User: A tryptophan sits on one helix of my target site, on a plasmid stabilization protein from Bacteroidota. How does my 63-residue minibinder meet it?

Target: MSFQIRFEQGSLLDFQEGMKYYDSISNELAERFHADFWDTIDKIKSNPLHYQKRYRNIRIVFTENFPFGVHYFIENEMIYVLRVLHTKRFFKT

Starting binder: MKKFTVLSEEIKEIEENGEIKKILIVTVQSPSGNEYSFYFDLDKEDGSLSFYEELLDRMGIVR

Modelled complex:
């Protein structure tokens, strides 16, 4: 099954904020975050139904080397990436 | 280091709940060969186009 990924504006703003943060520390760190994020997106595209739902239809996949979760849902064979949030922020309900 | 390639940039008008929205759709190819689409609601101005240009620069996209 081939899903297309659509980035909603909120997730792009979140990603930009992460890039700006790490870039303010060093260009190398920002490049590593960039690579880690897009590797995570590639994993989601490869097997989007594999990951556990958290609320309603929203799923969260964590970046391997940085403390971020990619929040997405699936509808009509489309993957909607909603947010990219620091992992310590979203475990509190 | 890793580069994304812009495959297309297109502005479409779509109808949603009886409203027509102007959407910028940017399709890119990732270094792994996957295609991803970014959707920007042009009727929601919060610096969307300025933000989009900055995002491309930070992603290392070659035009």
């Amino acid at each position: 099954m081939s899903f297309q990924i659509r980035f909603e504006q909120g997730s792009l703003l979140d990603f930009q904020e992460g890039m700006k943060y790490y870039d303010s520390i060093s260009n190398e760190l920002a490049e590593r975050f960039h690579a880690d994020f897009w590797d995570t997106i590639d994993k989601i595209k490869s097997n989007p139904l594999h990951y556990q739902k958290r609320y309603r239809n929203i799923r969260i996949v964590f970046t391997e080397n940085f403390p971020f979760g990619v929040h997405y849902f699936i509808e009509n064979e489309m993957i909607y990436v909603l947010r990219v949030l620091h992992t310590k922020r979203f475990f509190k309900t | 280091m890793k580069k994304f390639t812009v495959l297309s940039e297109e502005i479409k008008e779509i109808e949603e709940n009886g409203e027509i929205k102007k959407i910028l759709i940017v399709t890119v190819q990732s270094p792994s060969g996957n295609e991803y689409s970014f959707y920007f609601d042009l009727d929601k101005e919060d610096g969307s186009l300025s933000f989009y240009e900055e995002l491309l620069d930070r992603m290392g996209i070659v035009r």

Reply: Every structure and binding outcome here is a computer prediction, not a measurement. That tryptophan, target W38, touches binder F4, Y36, F38 and M59. The binder's third strand pairs with the target backbone at I5 and F7, while its helix lies along the target helix bearing Q9, L12, Q16 and M19. Each mutant carries edits to the template, the best binder so far.

User: Does the binder attach better after S30D/Y36R/F38W/F51M?

Reply: No, it is predicted to attach far less well. In the template, binder Y36 and F38 nestle against target F7 and W38, and Y36 hydrogen-bonds to target D42. Adding charge and bulk may disrupt this aromatic cluster, but the mutant has no reliable pose, and no single edit can be blamed.

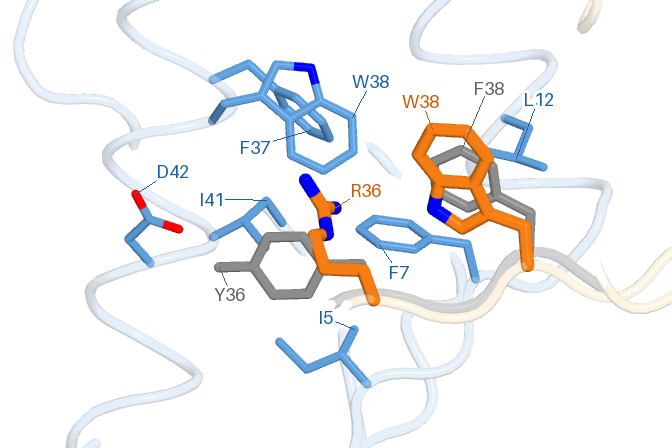
Y36R and F38W are overlaid on the template's pose near target F7, W38 and D42, with old side chains gray, new ones orange and target residues blue. Here and below, any dashes link polar atoms that lie close in one sampled model; the text follows the consensus of the predictions, so the two can differ.

User: True or false: R58I would boost affinity.

Reply: False; predicted affinity stays level. This helix position trades a salt bridge with target D23 for contact with Q16, still touching M19. Binder E54 gains a salt bridge to target K20, which may compensate. The edit is not kept.

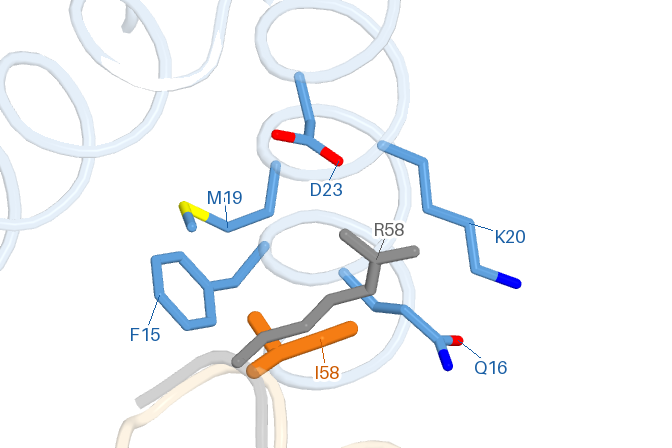
R58I is shown with target Q16, M19, K20 and D23.

User: Assess whether F51H is likely to gain or lose affinity.

Reply: Likely neither; predicted affinity holds. From the binder helix, phenylalanine touches target L12, L13 and Q16, whereas histidine keeps only L13. Binder D46 loses its hydrogen bond to target Q9, and binder M1 picks up target H34. These contacts do not readily explain the tie, and the template stands.

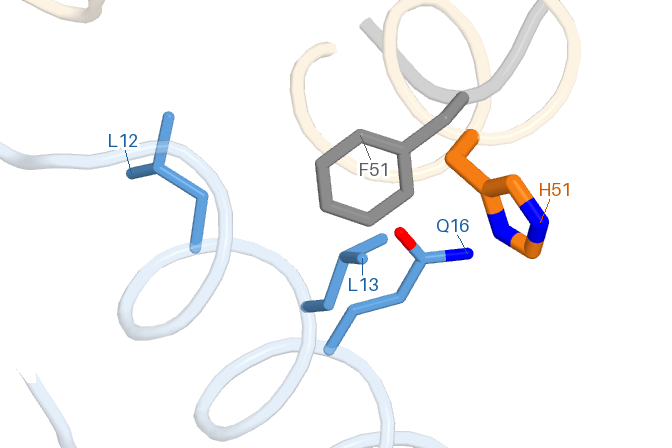
F51H is shown beside target L12, L13 and Q16.

User: Does binding get worse or better with F4E/S30Q/D46T/R58E?

Reply: Worse, the prediction says, and the mutant cannot be placed with confidence. Template F4 rests on target W38, D46 bonds to target Q9, and R58 pairs with target D23. Glutamate may be a poor substitute for a ring beside tryptophan, though the edits' effects are entangled.

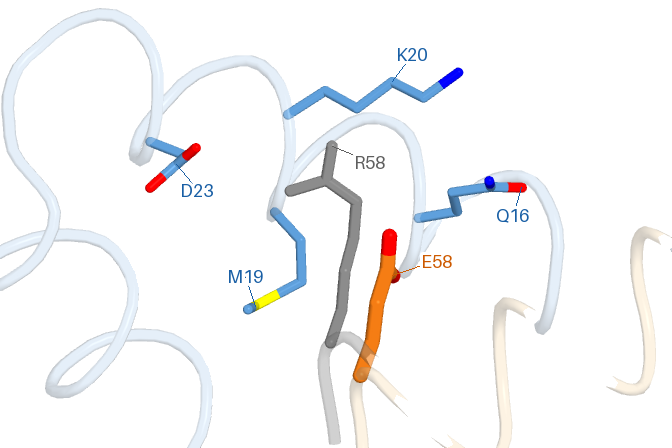
R58E, one of this mutant's edits, is shown near target M19, K20 and D23.

User: Is R58E alone a poorer binder than the template?

Reply: No, it is modelled as equivalent, and is not kept. Glutamate loses the bridge to target D23 and only grazes M19, while binder E54 again pairs with target K20. That bridge to D23 looks dispensable, so the previous loss probably involves the other edits.

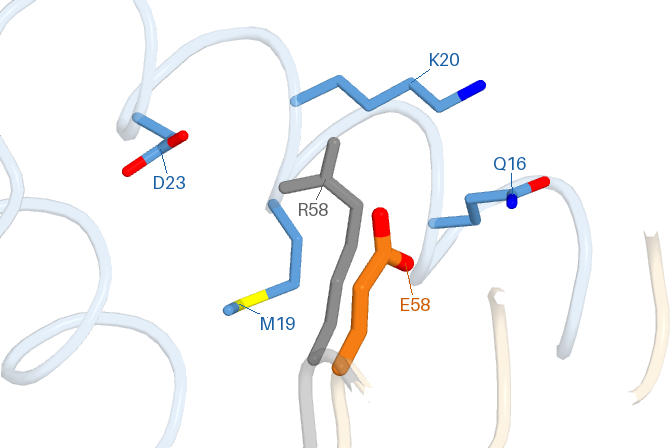
R58E is shown with target Q16, M19, K20 and D23.

User: What verdict would you give F51Y?

Reply: Neutral; computed binding is flat, and the template is unchanged. With its added hydroxyl, the ring leaves target L12 and L13 and merely brushes Q16 and K20, while binder M1 reaches target H34. This template seems to depend little on close packing at position 51.

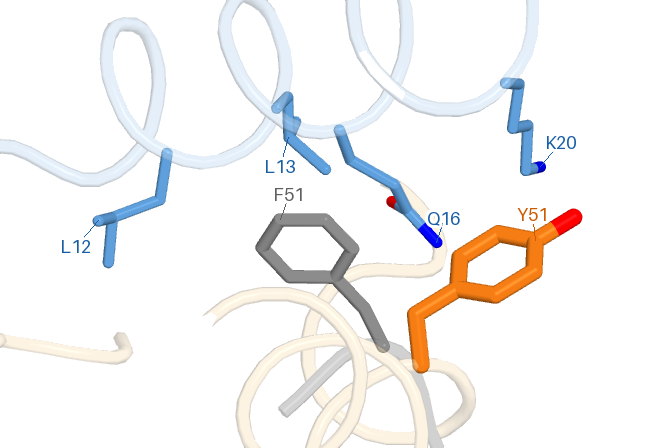
F51Y is shown among target L12, L13, Q16 and K20.

User: Would S32R/Y36F/Y39W/M59N make the binder attach better?

Reply: No, it is expected to attach less well, and no trustworthy pose emerges. The edits remove the hydroxyls through which binder S32 and Y36 can bond to target D42, and put a polar amide where M59 meets target W38. Either could matter, as could the larger ring at binder position 39.

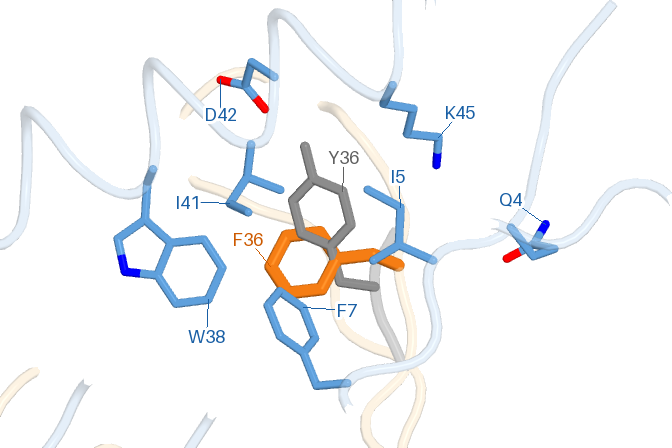
Y36F is shown with target I5, F7, W38, I41 and D42.

User: True or false: Y39R would raise affinity.

Reply: True, predicted affinity goes up, and this mutant becomes the template. Like tyrosine, arginine on the third strand lies against target R6 and pairs with the F7 backbone. It adds a salt bridge to target E8 and a backbone bond to Q9, so matched charge and longer strand pairing plausibly explain the gain. Binder I25 and S37 also engage target R6, although binder D46 lets go of target Q9.

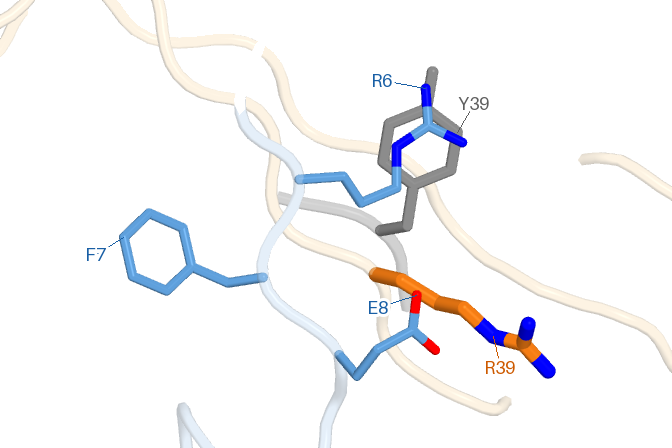
Y39R is shown alongside target R6, F7 and E8.

User: Is F4W/I25L/S37E/F51L likely to gain or lose affinity?

Reply: Likely to gain, by prediction, and all four edits enter the template. Binder E37 keeps serine's backbone pairing and turns a hydrogen bond with target R6 into a salt bridge. The larger loop residue W4 spans target H34 as well as W38. Binder L25 and L51 retain their predecessors' partners, while S32 loses its bond to target D42. The charge pair and broader ring are plausible contributors, but neither is tested alone.

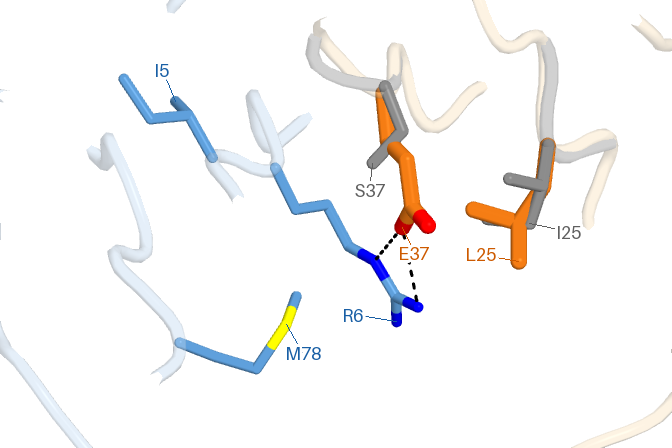
S37E and I25L are shown near target I5, R6 and M78.

User: Can you tell whether binding gets worse or better with R39Q/D41Y/S48T/L51D?

Reply: Worse, according to the model. Neutral Q39 on the binder keeps the backbone bonds but loses the salt bridge to target E8, and T48 gives up serine's hydrogen bond to target Q9. Where leucine touches target Q9, L12, L13 and Q16, aspartate reaches only L13. Binder Y41 preserves the old contacts, so the other edits are likelier causes.

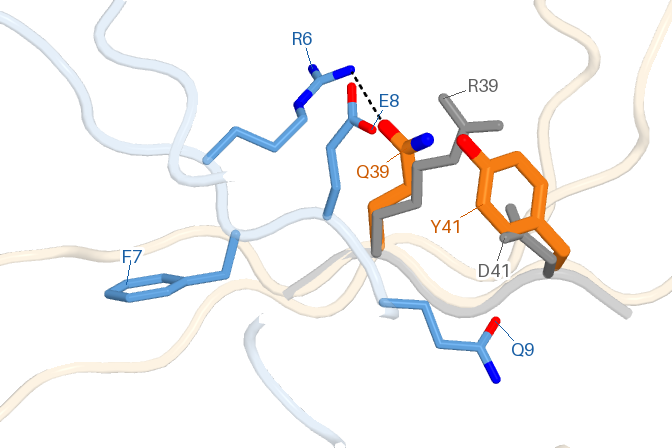
R39Q and D41Y are shown with target R6, F7, E8 and Q9.

User: Is E37V/L51K/E54N/R58E a poorer binder than the template?

Reply: Yes, a poorer one in the prediction. Binder V37 still pairs through its backbone but cannot form a salt bridge with target R6. On the binder helix, K51 covers less of the target than leucine, N54 loses the hydrogen bond to target Q16, and E58 loses the bridge to target D23. The cost may be shared between strand and helix.

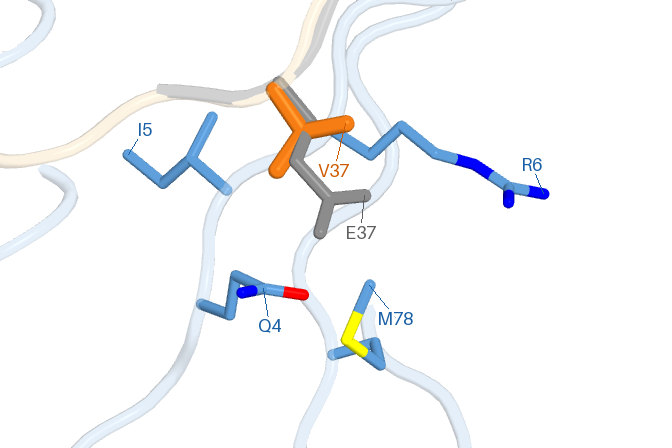
E37V is shown beside target Q4, I5 and R6.

User: What is your verdict on R58I in the current template?

Reply: Favourable; predicted binding goes up, and the edit joins the template. Arginine here leans on target K20 and pairs with D23, whereas isoleucine settles against M19, a good hydrophobic match. In the starting design arginine already touches target M19, which may be why the same edit makes no difference there.

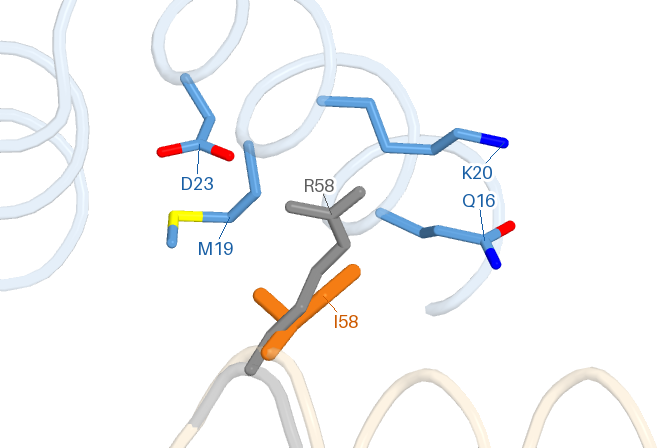
R58I is shown facing target Q16, M19, K20 and D23.

User: After W4V/R39K/S48Y/L51N, does the binder attach better than before?

Reply: No, modelled attachment weakens. Binder K39 preserves the backbone bonds and the salt bridge to target E8, so the trouble probably lies elsewhere. The small V4 keeps target W38 but loses H34, and neither Y48 nor N51 holds a lasting contact, leaving that part of the binder helix without its grip around target Q9.

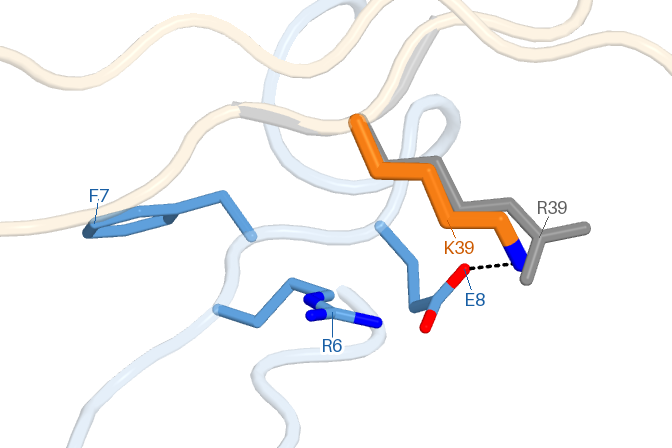
R39K is shown next to target R6, F7 and E8.

User: True or false: L55V would improve affinity.

Reply: False; computed affinity goes down. Leucine extends from the binder helix to target L12 and F15, but valine reaches only L12. Binder W4 also loses target H34. Shorter reach is a likely cause, perhaps alongside valine's lower preference for helices.

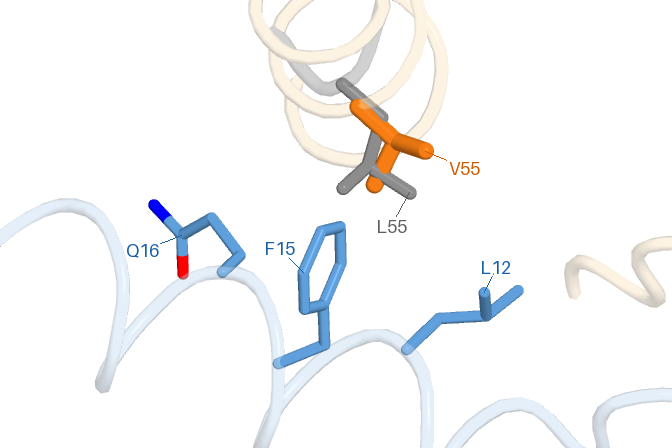
L55V is shown with target L12, F15 and Q16.

User: Assess whether L51H gains or loses affinity.

Reply: It is predicted to lose a great deal. Leucine fits against target Q9, L13 and Q16; histidine retains L13, with a backbone hydrogen bond to Q16. Binder R39 and S48 lose their bonds to target Q9, and E54 its bond to target Q16. Since histidine is tolerated in the starting design, the damage may come from unsettling this template's network, including the R39 backbone bond that the start lacks.

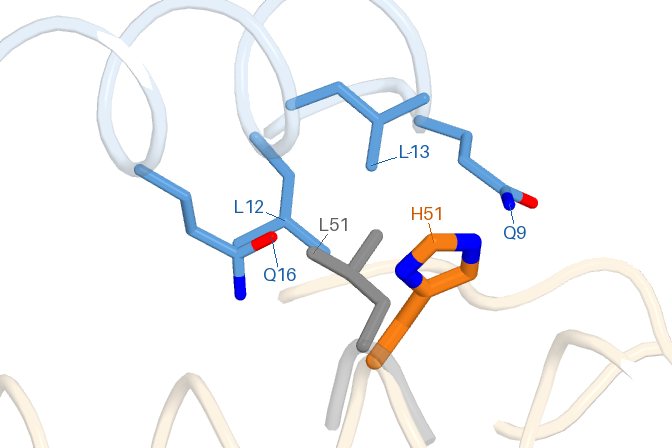
L51H is shown among target Q9, L12, L13 and Q16.

User: Does N34K/E37W/I58W/M59G make binding worse or better?

Reply: Far worse in the prediction, with no dependable pose to inspect. Template N34 bonds to target D42, E37 pairs with target R6, I58 touches target M19, and M59 meets target F15 and W38. Lost polar partners, crowding by tryptophan and a helix loosened by glycine are all possible causes.

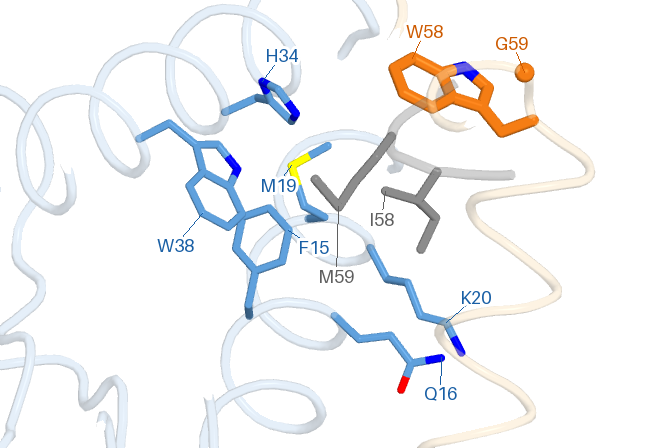
I58W and M59G are overlaid on the template's pose near target F15, M19 and W38.

User: Which design comes out best, and what does this target want?

Reply: The best carries F4W/I25L/S37E/Y39R/F51L/R58I. It is predicted to bind far better than the start, with a confidently modelled interface.

Final binder: MKKWTVLSEEIKEIEENGEIKKILLVTVQSPSGNEYEFRFDLDKEDGSLSLYEELLDIMGIVR

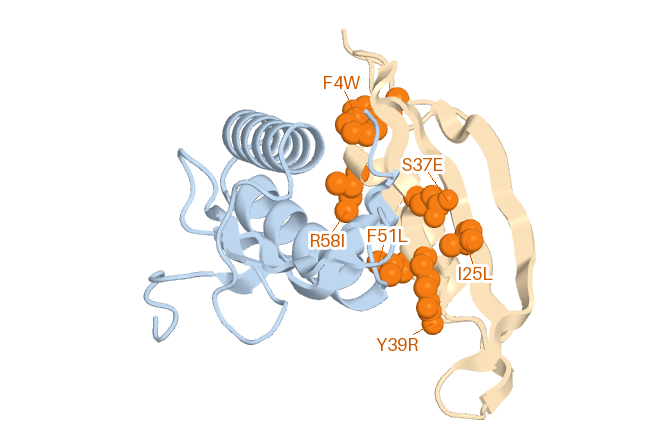
The whole final complex shows the target in pale blue and the binder in pale orange, with side chains that differ from the start as orange spheres.

The predictions favor a binder strand that pairs with the target backbone at I5, F7 and Q9 and complements the neighbouring charges. Binder R39 opposite target E8 has support from a single edit; binder E37 opposite target R6 has support only within a group.

Around target W38, they favor aromatic and hydrophobic side chains: binder W4, Y36, F38 and M59, with N34 and Y36 hydrogen-bonding to target D42. Mutants that put charge, a small polar residue or glycine into this hydrophobic cluster fare worse, though always with other edits present.

Along the binder helix, they favor aliphatic residues: L51 against target L13, L55 reaching target L12 and F15, and I58 on target M19. Binder S48 and E54 add hydrogen bonds to target Q9 and Q16, while a salt bridge to target D23 appears unnecessary. They argue against shortening binder L55 or, once the surrounding network is in place, making position 51 polar.